# Designing a minibinder against an Ap4A hydrolase

A histidine at the centre of the histidine triad, the motif that gives HIT enzymes their name, is the landmark of this site. The target is a diadenosine tetraphosphate (Ap4A) HIT family hydrolase from Thermosporothrix, and the binder has 90 residues. All structures and outcomes here are computed, and no affinity has been measured.

Target sequence: MQQQSSISAASAYQCPFCQKEHLSGYILRESASFYIVVDHAPLLKGHLLIIPKKHYSCYGAVPAELDNELQELKQEVAHFFSCFYQQIAYWEHGVFHQSVFHAHLHCFPLGPARYDLSEQLHVHIVKSQDDVRQWYQQHGHYFYFQSPSQPEQQGLIFPPDRGIYDRIARQVIWPSVAAQTGQTRWHTAAERLAVGQPAIAETRLYWKQFQTGCQIS

Starting binder: DDDEFDPDIEWVLPNFKDEPRTLEMRYDEEEGLTEYGDDGQPALQVRRSQVEPALVAQLEDGQRYRATVRADLERMRLVATRLERLPPEQ

The predicted pose of the binder on its target:
Amino acid sequence: MQQQSSISAASAYQCPFCQKEHLSGYILRESASFYIVVDHAPLLKGHLLIIPKKHYSCYGAVPAELDNELQELKQEVAHFFSCFYQQIAYWEHGVFHQSVFHAHLHCFPLGPARYDLSEQLHVHIVKSQDDVRQWYQQHGHYFYFQSPSQPEQQGLIFPPDRGIYDRIARQVIWPSVAAQTGQTRWHTAAERLAVGQPAIAETRLYWKQFQTGCQIS
Amino acid sequence: DDDEFDPDIEWVLPNFKDEPRTLEMRYDEEEGLTEYGDDGQPALQVRRSQVEPALVAQLEDGQRYRATVRADLERMRLVATRLERLPPEQ
Repeated sequence: MQQQSSISAASAYQCPFCQKEHLSGYILRESASFYIVVDHAPLLKGHLLIIPKKHYSCYGAVPAELDNELQELKQEVAHFFSCFYQQIAYWEHGVFHQSVFHAHLHCFPLGPARYDLSEQLHVHIVKSQDDVRQWYQQHGHYFYFQSPSQPEQQGLIFPPDRGIYDRIARQVIWPSVAAQTGQTRWHTAAERLAVGQPAIAETRLYWKQFQTGCQIS
Repeated sequence: DDDEFDPDIEWVLPNFKDEPRTLEMRYDEEEGLTEYGDDGQPALQVRRSQVEPALVAQLEDGQRYRATVRADLERMRLVATRLERLPPEQ
């Protein structure tokens, strides 16, 4: 009598950011604890991610001993954008409304867009990564936004509210995306993938020039 | 609707494009189906709107499922296409 083995589909999802091989071809910079990668389907030219090598759910879970390294990489990306793109903004989905539950900090060259993120939003000023960790420990979820072009130039942390998310996306991020790309609506992921390769290639070329000390004017 | 601003979905879809994956997930009315990692944090999430309509009626808040998840490449999102109820955890 032959015993038929049943086909089992029991498996665990594999985090795409835990495997360096999944990031291959997109890595621009590797530090002791982080990668800087060009986004696979960029929202706009220059869209980068800063990703810890170890699996943390969000930057609120990243230990304090990595803070100086993170700050140096944030400054490096900001300098790169000042040379080749526009003023940086940072964004994070903190364990809410995201597709990858491995910490990644979006870096967007949004330029000098200005918004009054007024008292209608329950914002909290972030002066250091300790504030992000404390918020995460207390609340478990957040959105994070930082733009040096804001008058205070400090990070802002928000409750994970869809209305707040939509407002930031529509009033802060979208205007720069629309102005730089000519789009009249958000593109789907499929549309961004279809047009993304030239943007990725440009960013990789600019990053190489940046690392050799060449300044393009 | 839910996908209009999700800059990360492109990193996830390739893991599902060649064949569906079966995952153990817990349903929550607010968050949808969530797979949790060993550290107790979310690892993957499939929202209620991403569950095939014929399956939505069986979803119960707090219930665990063995879910079959595939990529819908036309909509660039994950879709739960099969749910099997799991017994309560010990």

The binder begins with a loop that lies beside target His104 and leads into its first helix. Each variant is compared with the parent, the best design up to that point. Replacements are always in the binder.

1. Q: What happens when binder Leu23, in the first strand, is changed to Ser? A: Predicted binding is unchanged. Leucine rests against target Ala12, whereas serine finds no lasting partner. That small nonpolar contact appears dispensable, and the parent stays.

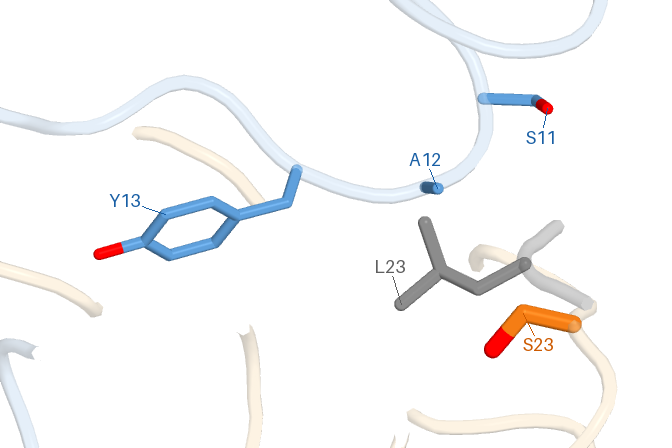
Leu23 to Ser near target Ser11, Ala12 and Tyr13, with the old side chain gray, the new one orange and target residues blue. Dashes in these pictures mark polar contacts in a single prediction; the text counts only contacts that most of the models share.

2. Q: How does Asn15 to Gln, in the first helix, fare? A: Predicted affinity is much higher. Both amides hydrogen-bond to the backbone of target Gln14, but glutamine also packs against target Tyr13 and Gln14. Its extra methylene probably lets it lie along this loop while keeping the bond. Binder Arg47 loses its hold on target His97, yet the variant becomes the parent.

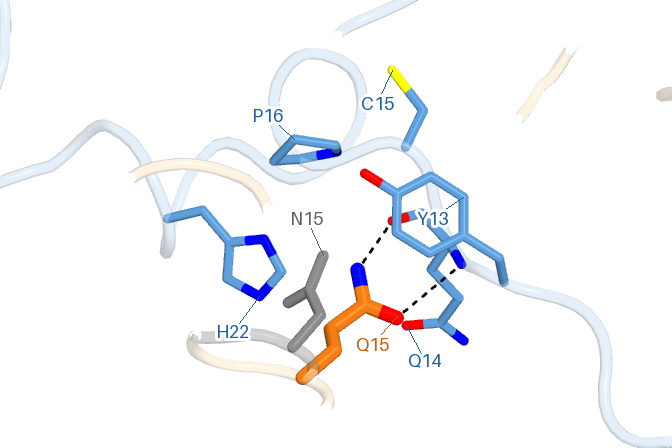
Asn15 to Gln beside target Tyr13, Gln14 and Pro16.

3. Q: What does Glu10 to Met do in the same helix? A: It outperforms the parent in silico. Glutamate forms a salt bridge with target Arg192 but sits near the like charge of target Asp39. Methionine keeps contact with target Ala41 and packs against Ala189, Arg192 and Leu193, while binder Trp11 gains a hydrogen bond to target Asp39. Less repulsion and more nonpolar contact plausibly outweigh the lost salt bridge. Met10 is carried forward.

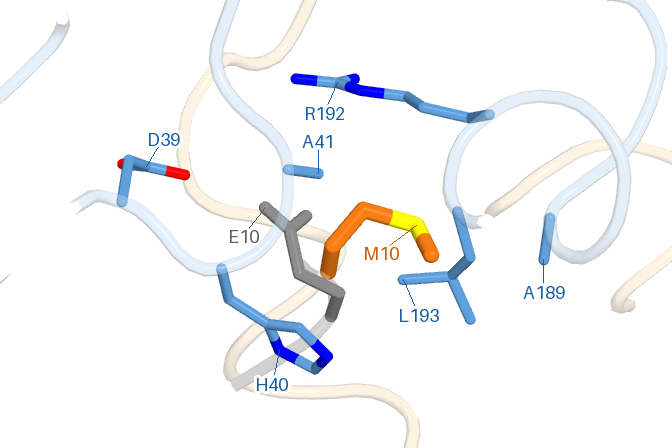
Glu10 to Met among target Asp39, Ala41, Ala189, Arg192 and Leu193.

4. Q: Does Gln45 to Asn, in the third strand, make a difference? A: The replacement is predicted to be harmless. Either side chain lies against target Phe101, so the shorter amide seems to serve equally well. With no clear gain, Gln45 remains.

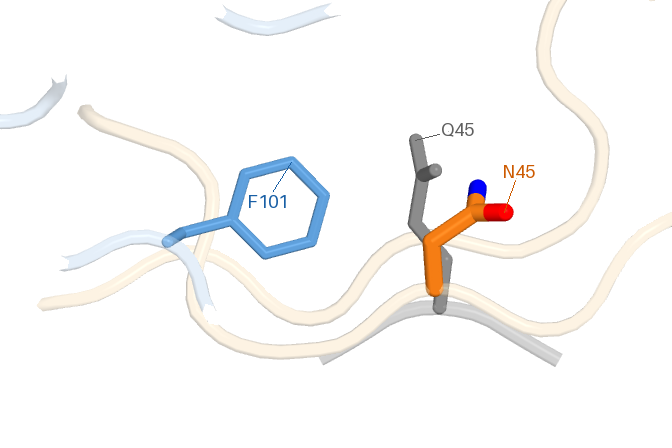
Gln45 to Asn next to target Phe101.

5. Q: What follows from Gln15 to Pro? A: Predicted binding is reduced. Proline still touches target Tyr13 but gives up both the packing and the hydrogen bond with target Gln14. Binder Val12 also loses contact with target Tyr13. The ring probably has too little reach, and proline can strain a helix as well. The parent keeps Gln15.

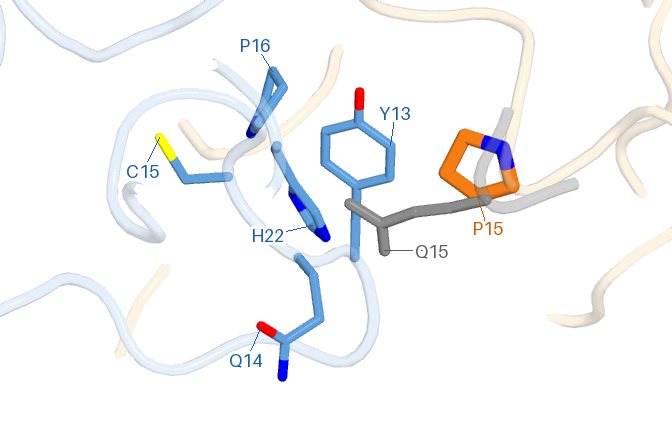
Gln15 to Pro beside target Tyr13, Gln14 and Pro16.

6. Q: How do the loop replacements Asp8 to Tyr and Asp39 to Asn fare together? A: Predicted affinity is far lower, and both are discarded. Binder Asp8 hydrogen-bonds to target His104 and nestles against Ser99 and Val100. Tyrosine packs against target Val100, His104 and His106 but loses that bond and the Ser99 contact. Binder residue 39 only grazes the target in either form. A bulky ring in place of a compact hydrogen-bond acceptor is the likelier cause, though the pairing leaves this unproven.

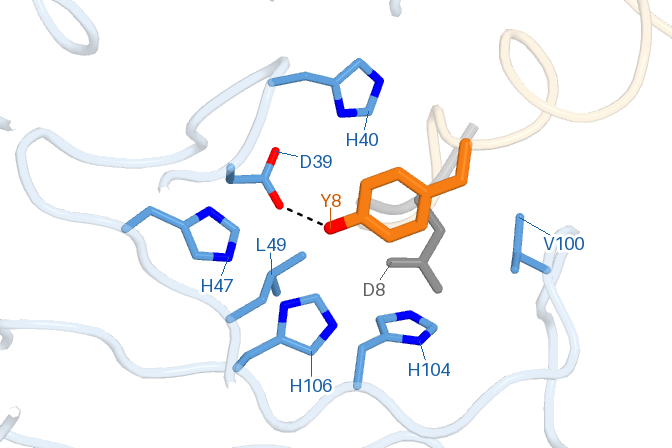
Asp8 to Tyr near target Val100, His104 and His106.

7. Q: What is the effect of Met76 to Gln, in the fifth strand? A: Predicted affinity stays about level. Methionine packs against target Trp186, Thr188, Ala189 and Arg192. Glutamine keeps the Thr188 and Ala189 contacts and hydrogen-bonds to Arg192 and the backbone of Trp186. Polar bonds appear to make up for lost packing, and Met76 stays.

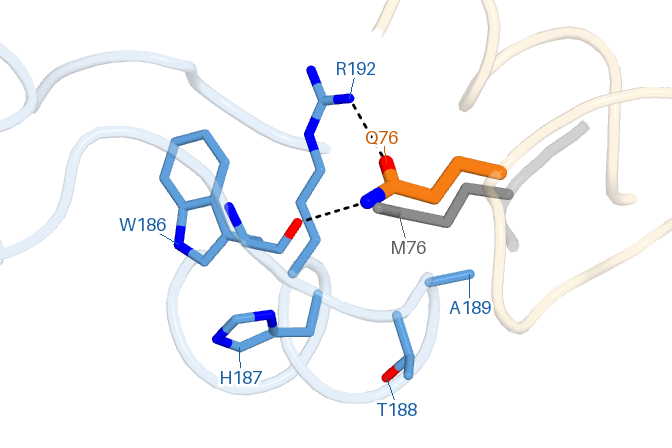
Met76 to Gln against target Trp186, Thr188, Ala189 and Arg192.

8. Q: What comes of Asp3 to Asn, in the opening loop? A: The variant ties with the parent in silico and is not kept. Neither residue holds a steady contact with the target, which may be why removing the charge matters so little.

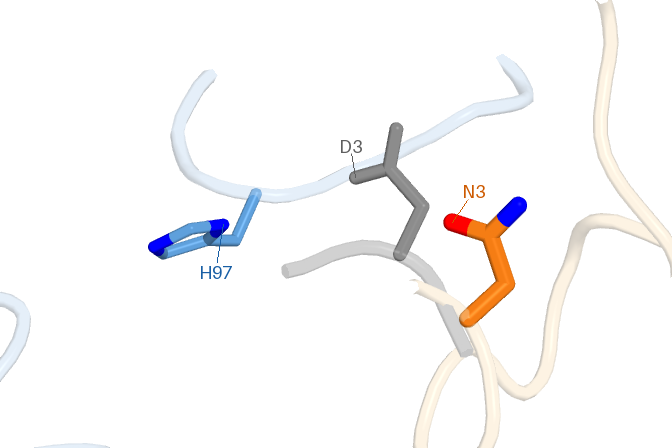
Asp3 to Asn, shown with target His97.

9. Q: How does the design respond to Phe5 to Tyr, in the same loop? A: Predicted binding is essentially unchanged. Phenylalanine has no persistent partner in this parent, while tyrosine settles against target Leu43 and Trp174. Elsewhere, binder Glu35 loses its hydrogen bond to the backbone of target Tyr13. The added aromatic contact brings no net gain, so Phe5 remains.

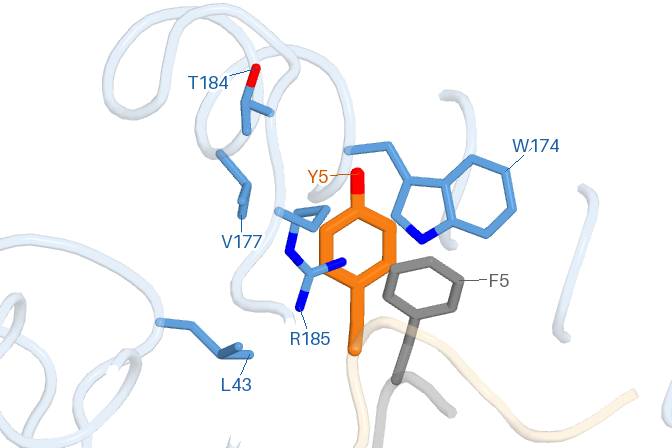
Phe5 to Tyr near target Leu43 and Trp174.

10. Q: What happens with Pro42 to Asp, in the loop before the third strand? A: This replacement is predicted to be harmful. Proline packs against target Phe101, whereas aspartate leaves that ring and merely brushes target His55. A carboxylate is probably a poor substitute for a nonpolar ring at an aromatic surface, and the loop may also lose rigidity. Pro42 is retained.

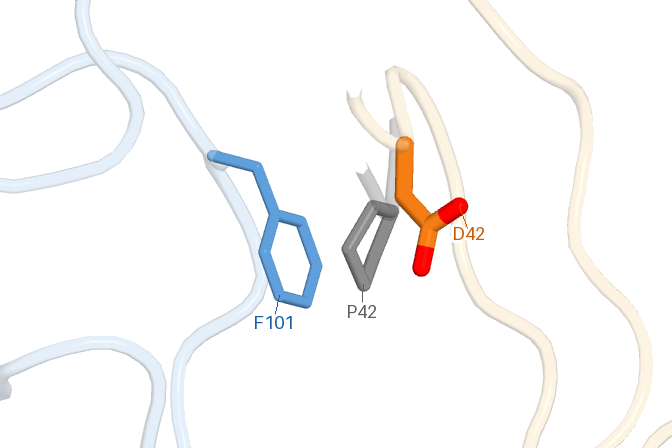
Pro42 to Asp next to target Phe101.

11. Q: What do Asp6 to Glu and Glu74 to Thr, both in loops, do as a pair? A: Together they are predicted to be harmless. Glu6 preserves the hydrogen bond that aspartate makes to target Ser99. Binder residue 74 only skims target His187 and Thr188 before and after. Both positions keep their roles, and the parent stands.

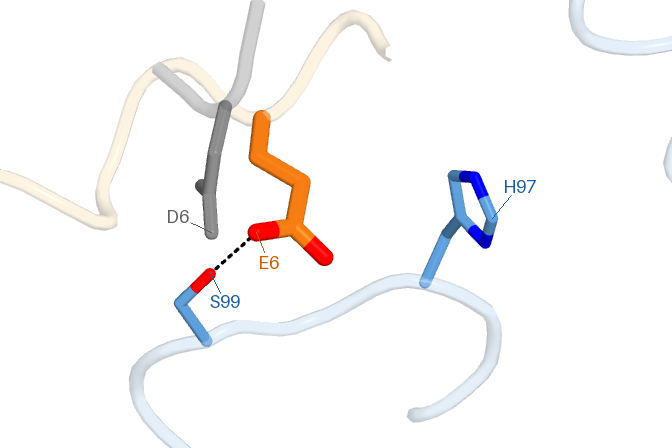
Asp6 to Glu near target His97 and Ser99.

12. Q: What results from Pro53 to Glu, in the second helix, with Leu73 to Asp, in a loop? A: Predicted affinity is about the same, and neither is adopted. Binder residue 53 has no stable target contact in either form. Asp73, like leucine, packs against target Ala189 and shares a backbone-to-backbone hydrogen bond with it. Because that bond uses the main chain, it can plausibly survive a very different side chain.

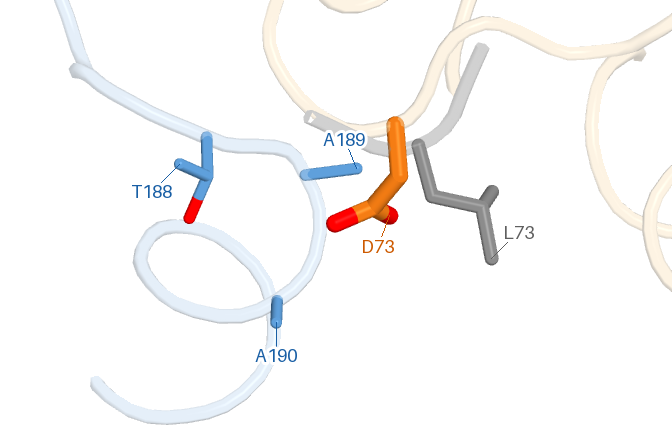
Leu73 to Asp beside target Thr188, Ala189 and Ala190.

13. Q: How does Gln15 to Phe compare with the parent? A: The two perform alike in silico. Phenylalanine cannot make glutamine's hydrogen bond to target Gln14, but it spreads across target Tyr13, Pro16 and His22. Broader packing seems to compensate, an option that proline lacks. Gln15 stays.

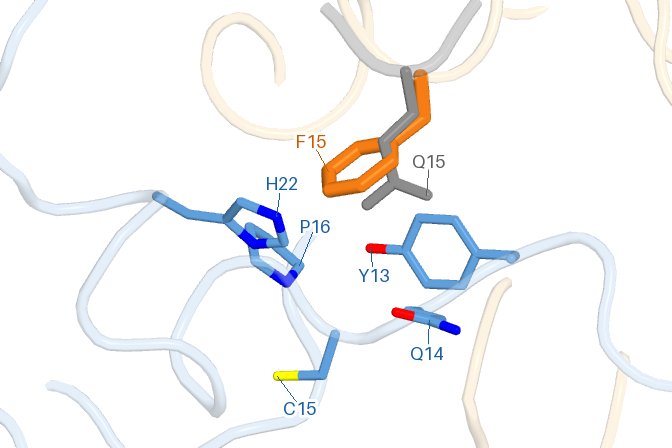
Gln15 to Phe against target Tyr13, Pro16 and His22.

14. Q: What is the outcome of Gln15 to Glu combined with Pro42 to Leu? A: The variant underperforms in silico and is dropped. Glutamate keeps the contact with target Tyr13 but loses those with Gln14, and it lacks an amide to donate a bond to a backbone carbonyl. Leu42 still packs against target Phe101. The losses at position 15 echo those of proline, but the leucine could contribute too.

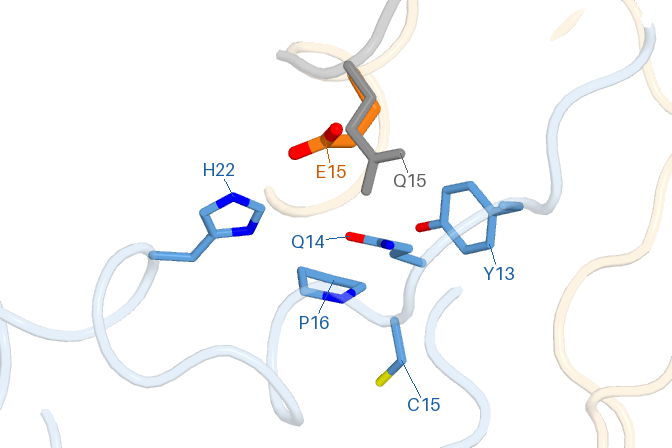
Gln15 to Glu beside target Tyr13, Gln14 and Pro16.

15. Q: How do Val12 to Phe, in the first helix, and Gln45 to Arg fare together? A: Predicted binding is sharply reduced. Phe12 keeps valine's contacts with target Tyr13 and Ser99 and adds Pro16 and Val100. Arg45 stays on target Phe101 and adds a hydrogen bond to the backbone of Val95. These gains do not explain the drop. Binder Trp11 loses contact with target Tyr26, so crowding may be disturbing it, but neither replacement can be singled out. The parent is retained.

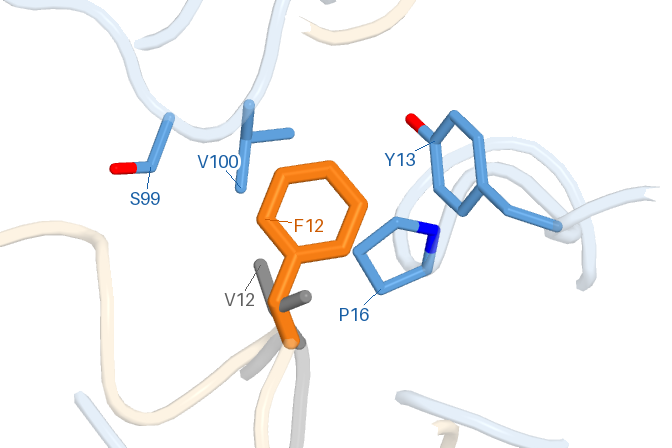
Val12 to Phe among target Tyr13, Pro16, Ser99 and Val100.

16. Q: What about Pro7 to His, in the opening loop, with Leu44 to Val, in the third strand? A: Predicted binding is little changed. Histidine keeps proline's packing against target Leu43 and His106, loses His93 and gains a hydrogen bond to Tyr165. Valine touches target Tyr13 as leucine does. The exchanges appear to balance, and neither is carried forward.

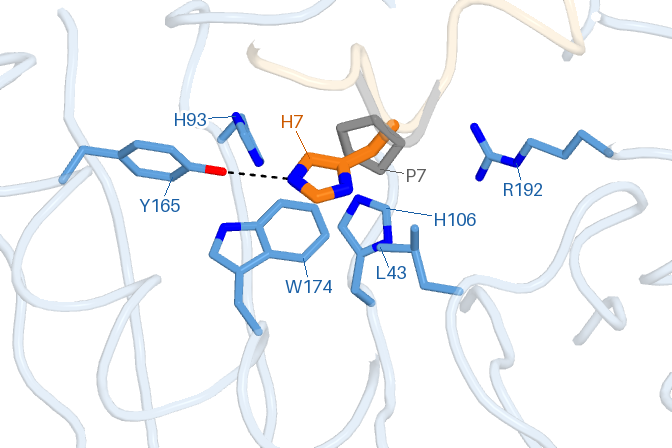
Pro7 to His near target Leu43, His93, His106 and Tyr165.

17. Q: What do Asp6 to Thr, in the opening loop, and Arg21 to Val, in the first strand, do together? A: Predicted binding is improved. Threonine keeps the hydrogen bond to target Ser99 and adds packing against His97 and Gln98, while binder Asp8 gains contacts with target Gln98 and the Ser99 backbone. Val21 trades arginine's hydrogen bonds to the backbone of target Ser11 and Ala12 for packing against Ala12. Small branched side chains may fit these loops more snugly, though the credit cannot be divided. Both are kept.

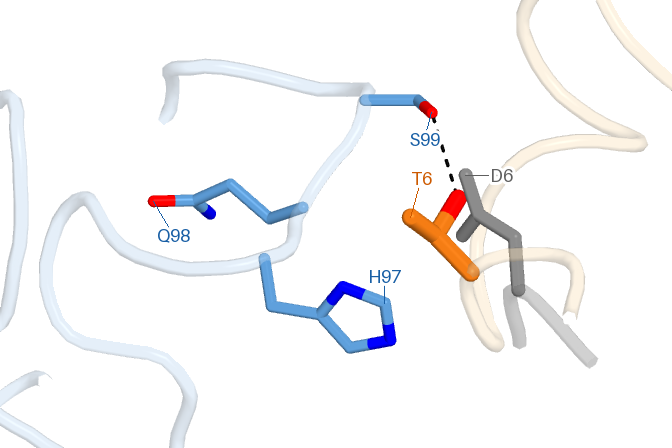
Asp6 to Thr beside target His97, Gln98 and Ser99.

This last variant is the best overall. It carries Asn15 to Gln, Glu10 to Met, Asp6 to Thr and Arg21 to Val. Its interface is modelled with confidence, and its predicted affinity is far higher than that of the starting design.

Final binder: DDDEFTPDIMWVLPQFKDEPVTLEMRYDEEEGLTEYGDDGQPALQVRRSQVEPALVAQLEDGQRYRATVRADLERMRLVATRLERLPPEQ

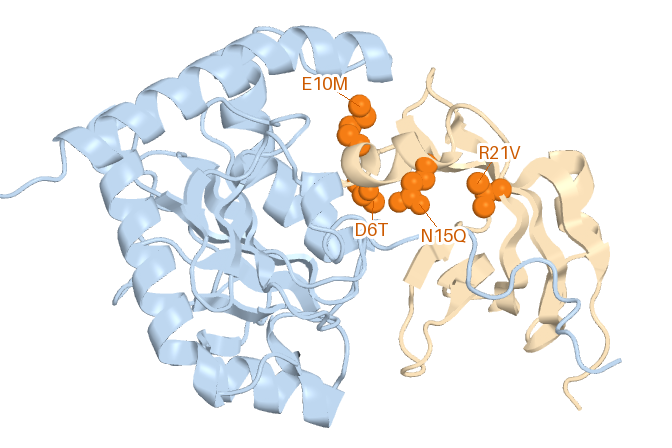
The final complex, with the target pale blue, the binder pale orange and side chains that differ from the start as orange spheres.

What this target wants from a binder, according to the predictions, is mainly a close fit to the opening loop and first helix. Binder Trp11, never replaced here, sits against target Pro16, Phe17, Leu23, Tyr26, His40 and Leu49 and hydrogen-bonds to target Asp39. Position 10 favors a flexible, uncharged side chain that reaches target Ala189 and Leu193. Position 15 favors one that reaches beyond target Tyr13, either glutamine bonding to the Gln14 backbone or phenylalanine packing more widely.

The best design also keeps a compact acceptor, Asp8, at target His104, a small Val12 between target Tyr13 and Ser99, and a nonpolar Pro42 on target Phe101. Thr6 and Val21 are favored as a pair, while binder positions 3, 23 and 76 tolerate the polar replacements tried.

The predictions argue against glutamate at binder position 10, asparagine or proline at 15, and aspartate at 42. Large aromatics at 8 or 12, arginine at 45, and glutamate at 15 or leucine at 42 also call for caution, although each appears only in an unfavorable pair.